Side-chain changes in a minibinder against phosphocarrier protein HPr

The binder covers a largely helical surface of phosphocarrier protein HPr from Peptococcaceae, where a nonpolar patch of leucines and alanines lies beside an arginine and a lysine. All structures and binding outcomes described here are computed, and none has been measured.

Target sequence: MEREIIIKNRSGLHARPAAKLVAFAKGFAEKITLSKGEKSAPATSLLAILGLGISQGDKVKVAVEGEEAEQVLDQFAQFAEQLAQEEAR

Starting binder sequence: QRRREEEEERREIERFRQMLIALRRLRAALEELEEGGEENDEDEELEFEIIDAELDELEEVLRRVTSRSARRRRRIIEREIRVIRRLIRRLRQ

Structure prediction before any mutation:
């Protein structure tokens, strides 16, 4: 199951929001993978995510494998949106 | 057999390159945080714990690298790790 989301954080997925996303992703048994272009990273690896170089406005593909893939994908995408909203306040 | 070894070495070089890029981005972010003078908070402490755990994992991976051609690359990455750990220590004070 996969979905494309747009990263709205002003500085992209920089270290702080990326670390929060990693902590959130580690709470799931399902495998979550982030992709930008030809590069991908497990959502549970901060260094791999930073290696993607995700900027504001970038389209990022979120892929989830597992039994509850759609529910996990929904929650992950919602959390990512919340991070951008928190940063903008 | 020789082909397999060449492919494995190529993959190893690329992994080192990606590690270094990610570490340099992380270092820059921490330096920016230090320059901003922000007080450490609960979210930052969790972030530092995640970073330390990732660095521990990376160091374990590096210990398994015995290739002579990889020794210099390993040392470069180990140096970056030490700089990052020092930055985190300063931020935690």
């Amino acid at each position: 199951m996969e979905r494309e989301i747009i990263i709205k954080n002003r500085s992209g997925l920089h270290a702080r929001p990326a670390a929060k996303l990693v902590a959130f992703a580690k709470g799931f048994a399902e495998k979550i993978t982030l992709s930008k272009g030809e590069k991908s990273a497990p959502a549970t690896s901060l260094l791999a995510i930073l290696g993607l170089g995700i900027s504001q406005g970038d389209k990022v593909k979120v892929a989830v494998e597992g039994e509850e893939a759609e529910q996990v994908l929904d929650q992950f995408a919602q959390f990512a949106e919340q991070l951008a909203q928190e940063e903008a306040r | 057999q020789r082909r397999r070894e060449e492919e494995e070495e190529r993959r190893e070089i690329e992994r080192f390159r990606q590690m270094l890029i990610a570490l340099r981005r992380l270092r820059a972010a921490l330096e920016e945080l230090e320059e901003g003078g922000e007080e450490n908070d609960e979210d930052e402490e969790l972030e530092f714990e995640i970073i330390d755990a990732e660095l521990d994992e990376l160091e374990e991976v590096l210990r398994r690298v015995t290739s002579r051609s990889a020794r210099r690359r390993r040392r470069i990455i180990e140096r970056e790790i030490r700089v990052i750990r020092r930055l985190i220590r300063r931020l935690r004070q």

The binder has 93 residues in three helices; target residues are marked HPr throughout. On helix 1, Ala22 and Leu23 rest against HPr Leu47, Leu26 meets HPr Leu50, and Arg25 hydrogen-bonds to the backbone of HPr Leu50 and Gly51. On helix 2, Asp41, Glu44 and Glu47 form salt bridges with HPr Arg16, and Asp43 with HPr Lys20. Ile50 and Ile51 cover HPr Leu46, while Glu54 hydrogen-bonds to the backbone of HPr Leu46 and Leu47. Each trial is made from, and compared with, the best design so far, called the parent.

Trial 1 makes Glu47Gly+Glu54Thr: a far worse predicted binder. In the parent, Glu47 pairs with HPr Arg16 and Glu54 holds the target backbone. Glycine cannot form a salt bridge and threonine has less reach, but no reliable bound arrangement emerges to show which matters.

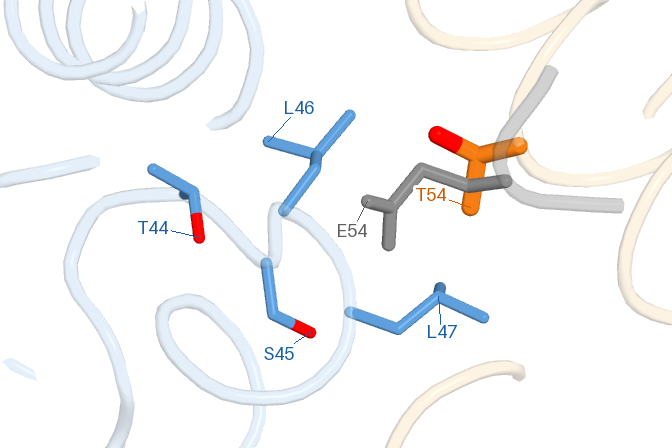
Glu54Thr beside HPr Ser45, Leu46 and Leu47, with the old side chain gray, the new one orange and target residues blue. Here and below, any dashes link polar atoms that lie close in one sampled model; the discussion ignores those that don't recur across predictions.

In trial 2, compared with the parent, the binder carrying Glu44Asp+Glu47Asp shows a gain in predicted affinity. Both shorter acids lose their salt bridges to HPr Arg16, and the binder shifts. Gln18 reaches HPr Lys39 and Ile21 meets HPr Gly51, while Leu23 and Leu26 loosen their contacts. The gain may come from this repositioning. This design becomes the parent.

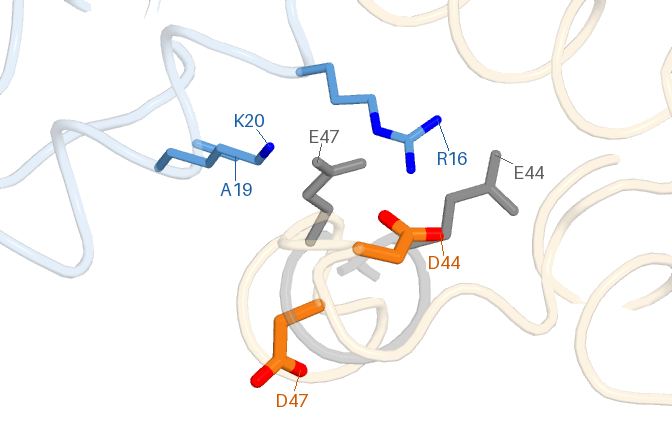
Glu44Asp and Glu47Asp near HPr Arg16, Ala19 and Lys20.

In trial 3, Ala22Val+Glu45Arg is predicted to weaken binding. Valine keeps alanine's contacts with HPr Leu47 and Leu50, but Arg45 loses the contact Glu45 makes with HPr Lys20, possibly through charge repulsion. The recently gained Gln18 and Ile21 contacts also disappear.

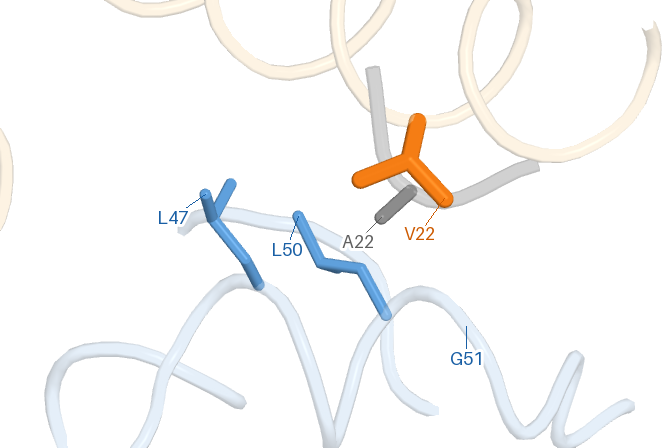
Ala22Val with HPr Leu47, Leu50 and Gly51.

Trial 4 makes Ala22Val+Glu54Ile: a much poorer binder in the prediction. The complex is too uncertain to assign contacts. Isoleucine's side chain cannot replace the hydrogen bonds from Glu54 to the backbone of HPr Leu46 and Leu47, a plausible cause, although Val22 may contribute.

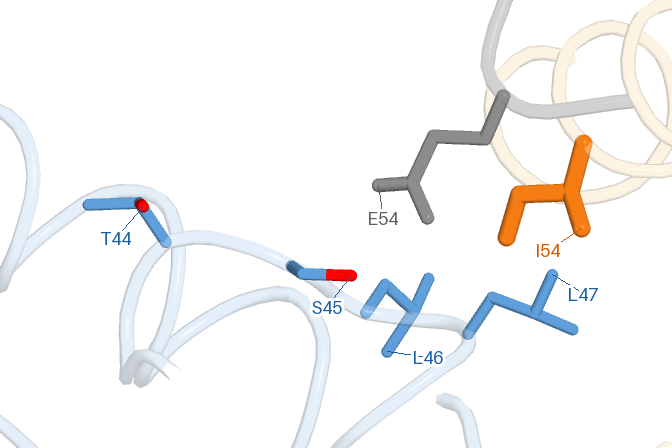
Glu54Ile beside HPr Ser45, Leu46 and Leu47.

In trial 5, relative to the parent, the binder carrying Ala22Val+Asp44Tyr+Glu45Leu shows a large loss of computed affinity. Val22 still meets HPr Leu47 and Leu50, Tyr44 finds no lasting partner, and residue 45 trades HPr Lys20 for a glancing touch on HPr Ala19. A new salt bridge from Glu32 to HPr Arg16 apparently cannot offset this and the lost packing of Gln18, Ile21 and Arg25.

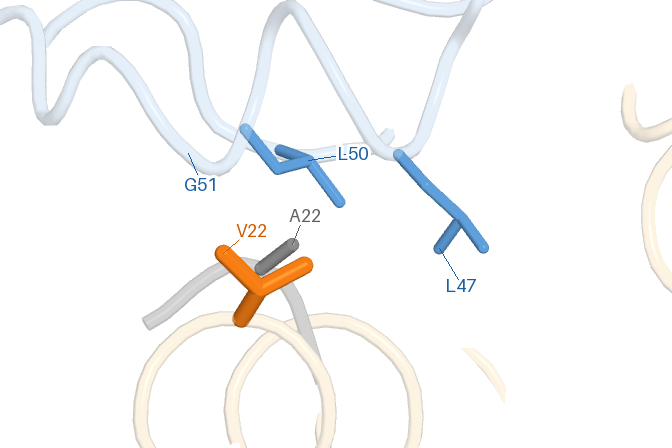
Ala22Val near HPr Leu47, Leu50 and Gly51.

In trial 6, Leu26Ile+Glu54Val is expected to weaken binding greatly. The binder cannot be placed with confidence. Since Leu26 only grazes the target in this parent, removing the hydrogen bonds of Glu54 seems the likelier cause.

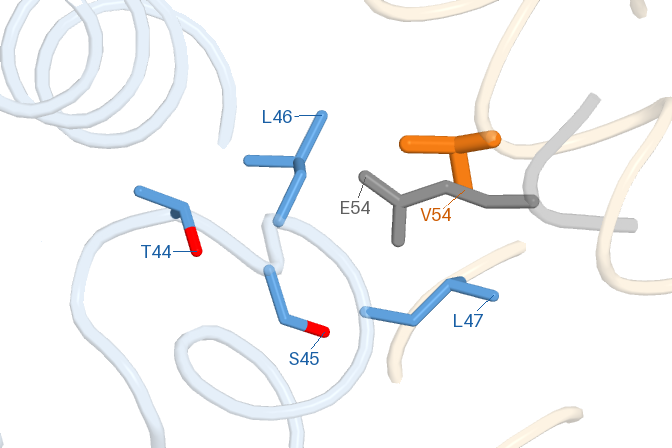
Glu54Val beside HPr Ser45, Leu46 and Leu47.

Trial 7 makes Asp47Leu+Glu80Tyr: a better predicted binder. Where Asp47 has no stable contact, leucine lies against HPr Ala15 and Ala19, whose small nonpolar side chains suit it. The binder shifts, giving up the Gln18 and Ile21 contacts but restoring the hydrogen bonds of Arg25 and the packing of Leu26 against HPr Leu50. Residue 80, on helix 3, stays out of the interface, so Leu47 is the more plausible contributor, though it is not tested alone. Both changes are carried forward.

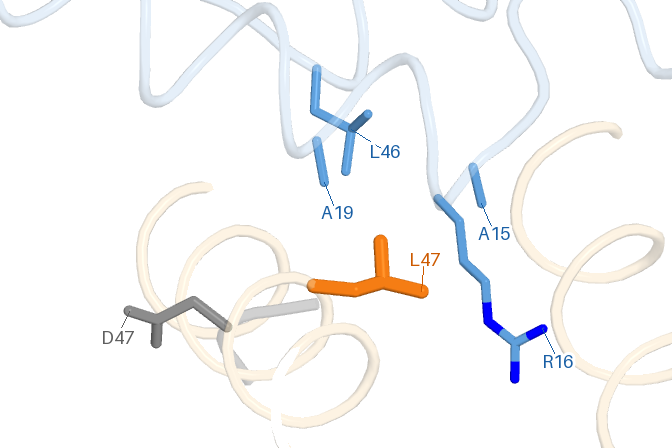
Asp47Leu with HPr Ala15, Arg16, Ala19 and Leu46.

In trial 8, compared with the parent, the binder carrying Leu26Ala+Leu46Lys+Ile50Thr shows a loss of modelled affinity. Ala26 scarcely reaches HPr Leu47 and Leu50, and Lys46 gives up leucine's contacts with HPr Lys20 and Ala23. Thr50 keeps HPr Leu46 but loses HPr Ala19 and Val22. All three reduce nonpolar coverage, which probably accounts for the loss.

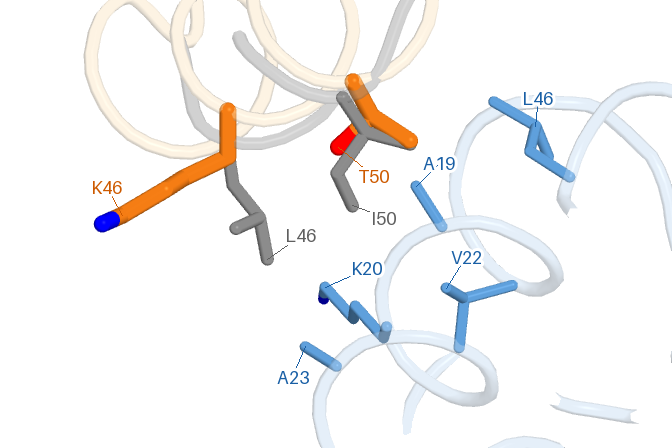
Ile50Thr and Leu46Lys with HPr Ala19, Lys20, Val22, Ala23 and Leu46.

In trial 9, Glu60Arg+Ile77Ala+Ile88Val improves predicted binding. None of these positions holds a contact with the target before or after. Elsewhere, Leu23 regains HPr Leu47 and binder Leu46 leaves HPr Lys20, but the contacts do not clearly explain the gain. All three changes enter the parent.

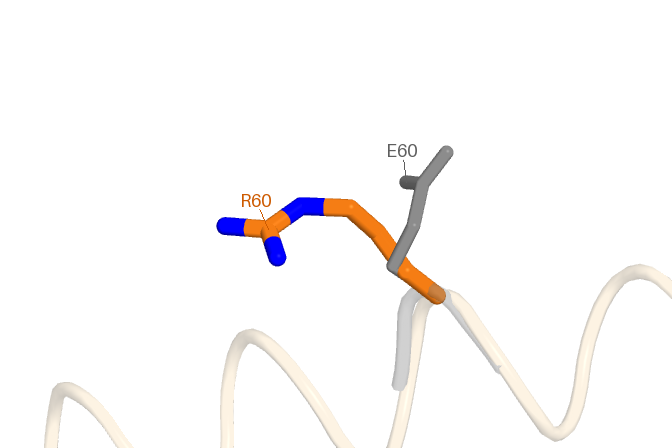
Glu60Arg, with no target residue near enough to show.

Trial 10 makes Leu23Val+Ile84Leu: a worse binder by computation. The shorter valine only brushes HPr Leu47, which leucine packs against, and residue 84 remains outside the interface. Lost reach at position 23 is a reasonable explanation.

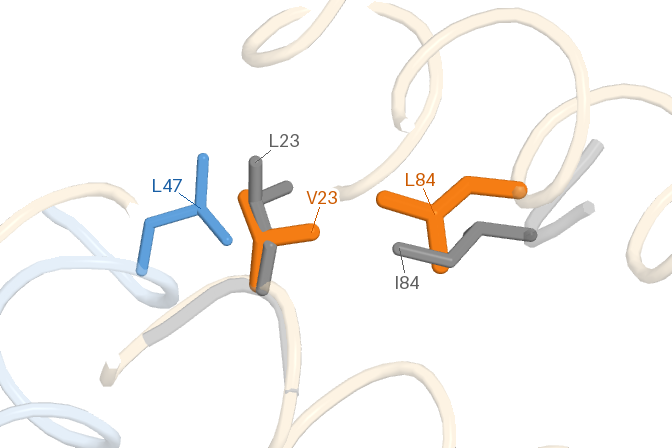
Leu23Val and Ile84Leu, shown with HPr Leu47.

In trial 11, against the parent, the binder carrying Leu30Ala+Val61Ala+Val83Ile shows a steep loss of predicted affinity. Neither the old nor the new residues engage the target steadily. Yet Leu23 leaves HPr Leu47 and Arg25 loses its hydrogen bonds, while Glu32 gains HPr Ala15. Altered packing among the binder's own helices may displace helix 1.

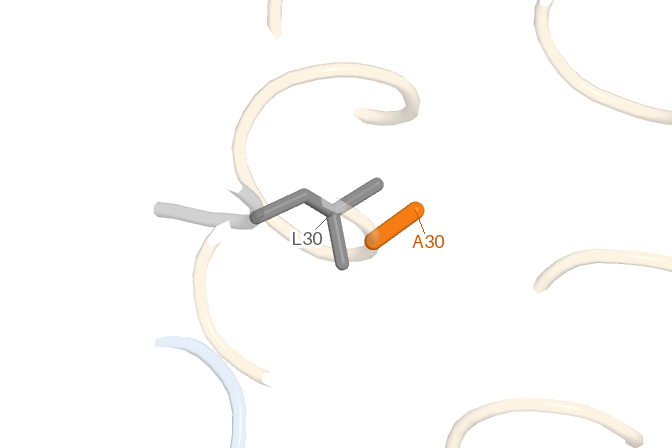
Leu30Ala, with no target residue close enough to draw.

In trial 12, Glu7Arg+Ser67Gly has essentially no effect on predicted binding. Position 7 in helix 1 and position 67 in a loop lack lasting target contacts in either form, consistent with this result. The parent is retained.

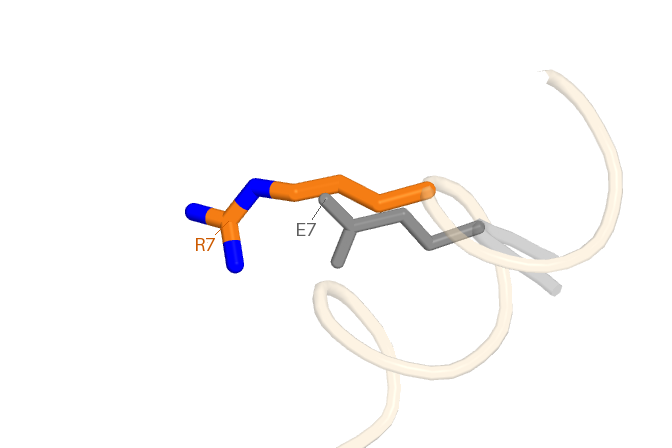
Glu7Arg, with no target residue nearby.

Trial 13 makes Arg25Gln+Glu54Leu: a far worse modelled binder. Gln25 merely skims HPr Gly51, and Leu54 lies against HPr Leu47 without hydrogen bonding. Both helices thus lose their bonds to the target backbone, and nonpolar contact appears to be no substitute.

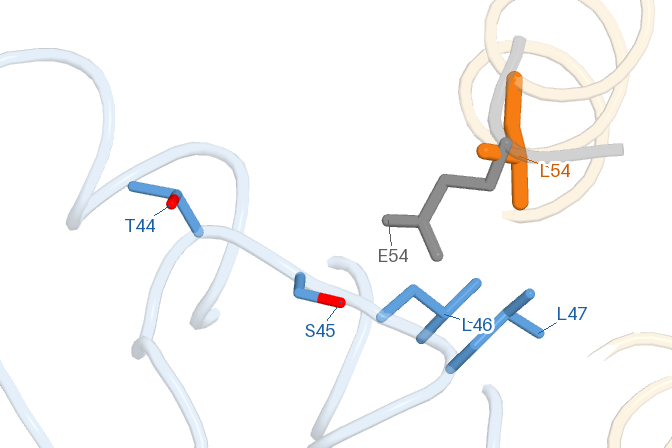
Glu54Leu beside HPr Ser45, Leu46 and Leu47.

In trial 14, compared with the parent, the binder carrying Leu26Gln+Ile50Arg shows a large drop in expected affinity. No dependable complex is obtained. In the parent, Leu26 covers HPr Leu47 and Leu50, and Ile50 sits among HPr Ala19, Val22 and Leu46. Polar or charged groups are probably costly to bury on these surfaces.

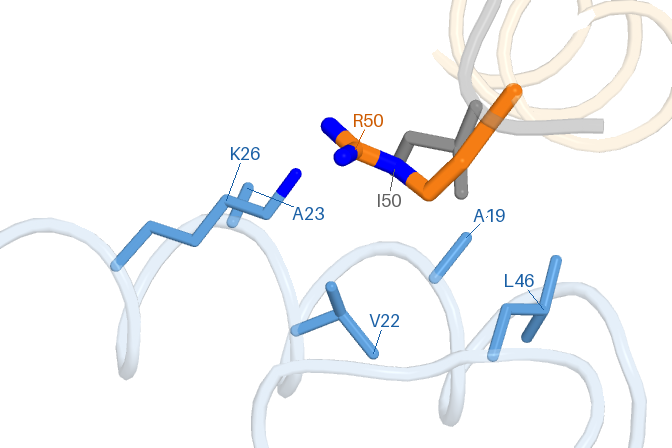
Ile50Arg with HPr Ala19, Val22, Ala23, Lys26 and Leu46.

In trial 15, Ala29Leu+Asp43Gln+Asp44Glu sharply weakens computed binding. Residue 29 moves from HPr His14 to HPr Ala15, and neutral Gln43 loses the salt bridge to HPr Lys20. Glu44 keeps the bridge that Asp44 makes to HPr Arg16 in this parent. The lost charge pair or the added bulk at 29 could be responsible, and Leu23 and Arg25 also lose contacts.

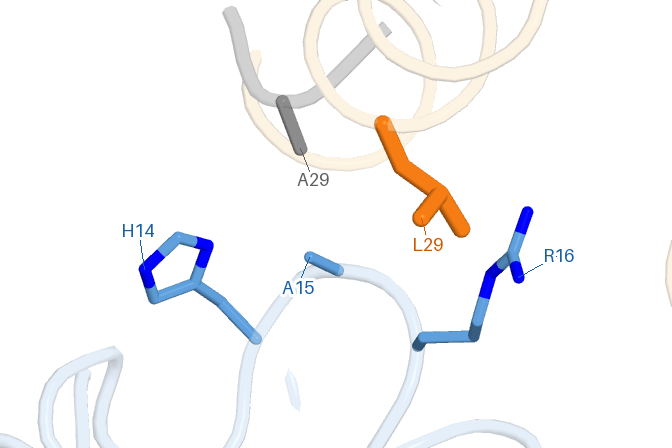
Ala29Leu near HPr His14, Ala15 and Arg16.

Trial 16 makes Leu23Pro+Glu32Ile+Leu33Tyr: a much worse predicted binder. Pro23 loses HPr Leu47 and may distort helix 1. Ile32 gives up glutamate's hydrogen bond to HPr His14 and only grazes HPr Ser11. Tyr33 rests on HPr Arg16 as leucine does, making it a less obvious cause.

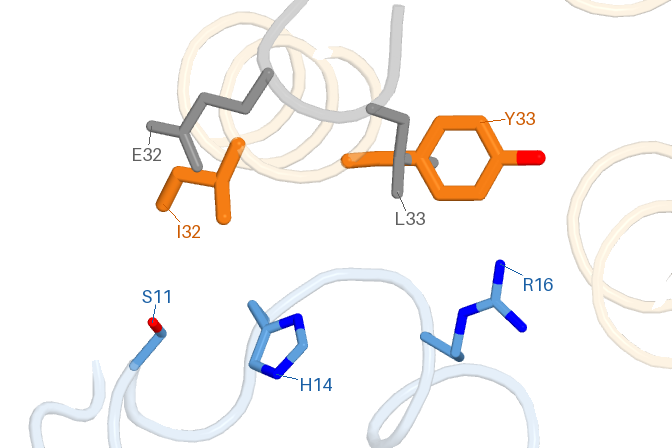
Leu33Tyr and Glu32Ile with HPr Ser11, His14 and Arg16.

In trial 17, relative to the parent, the binder carrying Leu33Gln+Ile50Ala shows a large loss of predicted affinity. Gln33 retains little of leucine's contact with HPr Arg16. Ala50 loses HPr Val22 and hardly reaches HPr Ala19 and Leu46, suggesting that this site needs bulk as well as nonpolar character.

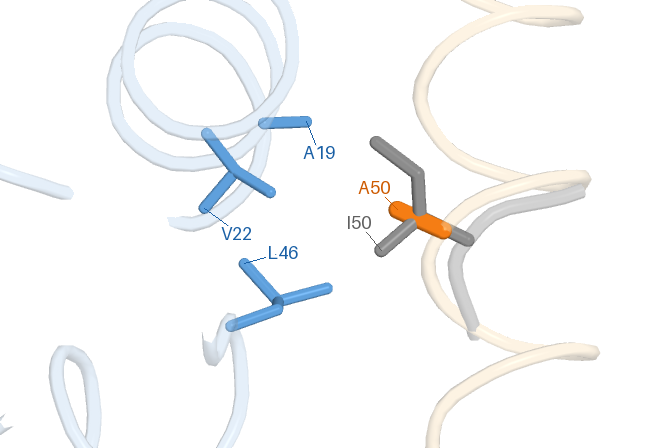
Ile50Ala with HPr Ala19, Val22 and Leu46.

In trial 18, Arg25Lys+Leu26Lys is predicted to weaken binding severely. The bound position is too uncertain to interpret. Lys25 keeps the charge but lacks the branched group that probably lets arginine span the backbone of HPr Leu50 and Gly51, while Lys26 would put a charge against the target's leucines.

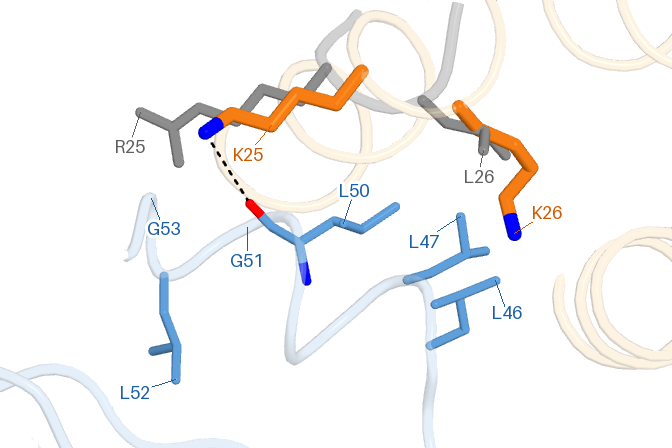
Arg25Lys and Leu26Lys near HPr Leu47, Leu50 and Gly51.

The best design is that of trial 9, which is predicted to bind far better than the start and has a confidently modelled interface. Its net changes are Glu44Asp+Glu47Leu+Glu60Arg+Ile77Ala+Glu80Tyr+Ile88Val.

Final binder sequence: QRRREEEEERREIERFRQMLIALRRLRAALEELEEGGEENDEDDELLFEIIDAELDELERVLRRVTSRSARRRRRIAERYIRVIRRLVRRLRQ

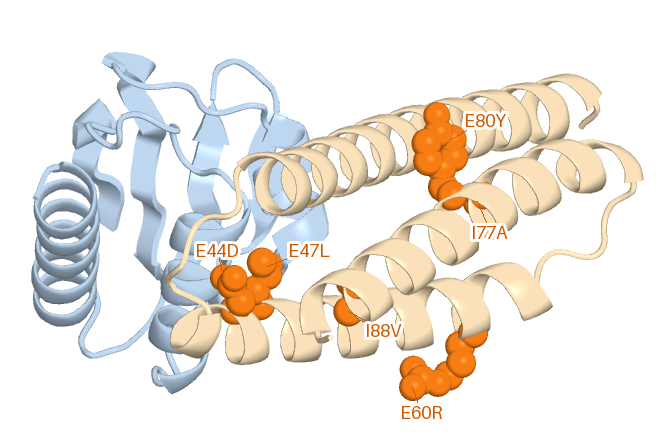
The final complex, with the target pale blue, the binder pale orange and side chains that differ from the start as orange spheres.

Because the changes come in groups, preferences at single positions are inferences. The predictions favor a nonpolar center: Leu23 and Leu26 over HPr Leu47 and Leu50, and binder Leu46, Leu47 and Ile50 over the patch of HPr Ala15, Ala19, Val22, Ala23 and Leu46, with small alanines at binder positions 22 and 29. Around it, they favor Arg25 and Glu54 bonding to the target backbone, Glu32 at HPr His14, Asp43 at HPr Lys20, and Asp44 and Leu33 at HPr Arg16. They disfavor replacing Glu54 or Arg25, shrinking the central nonpolar residues or making them polar, placing proline in helix 1, and trimming residues such as Leu30 and Val61 that may support the binder's fold.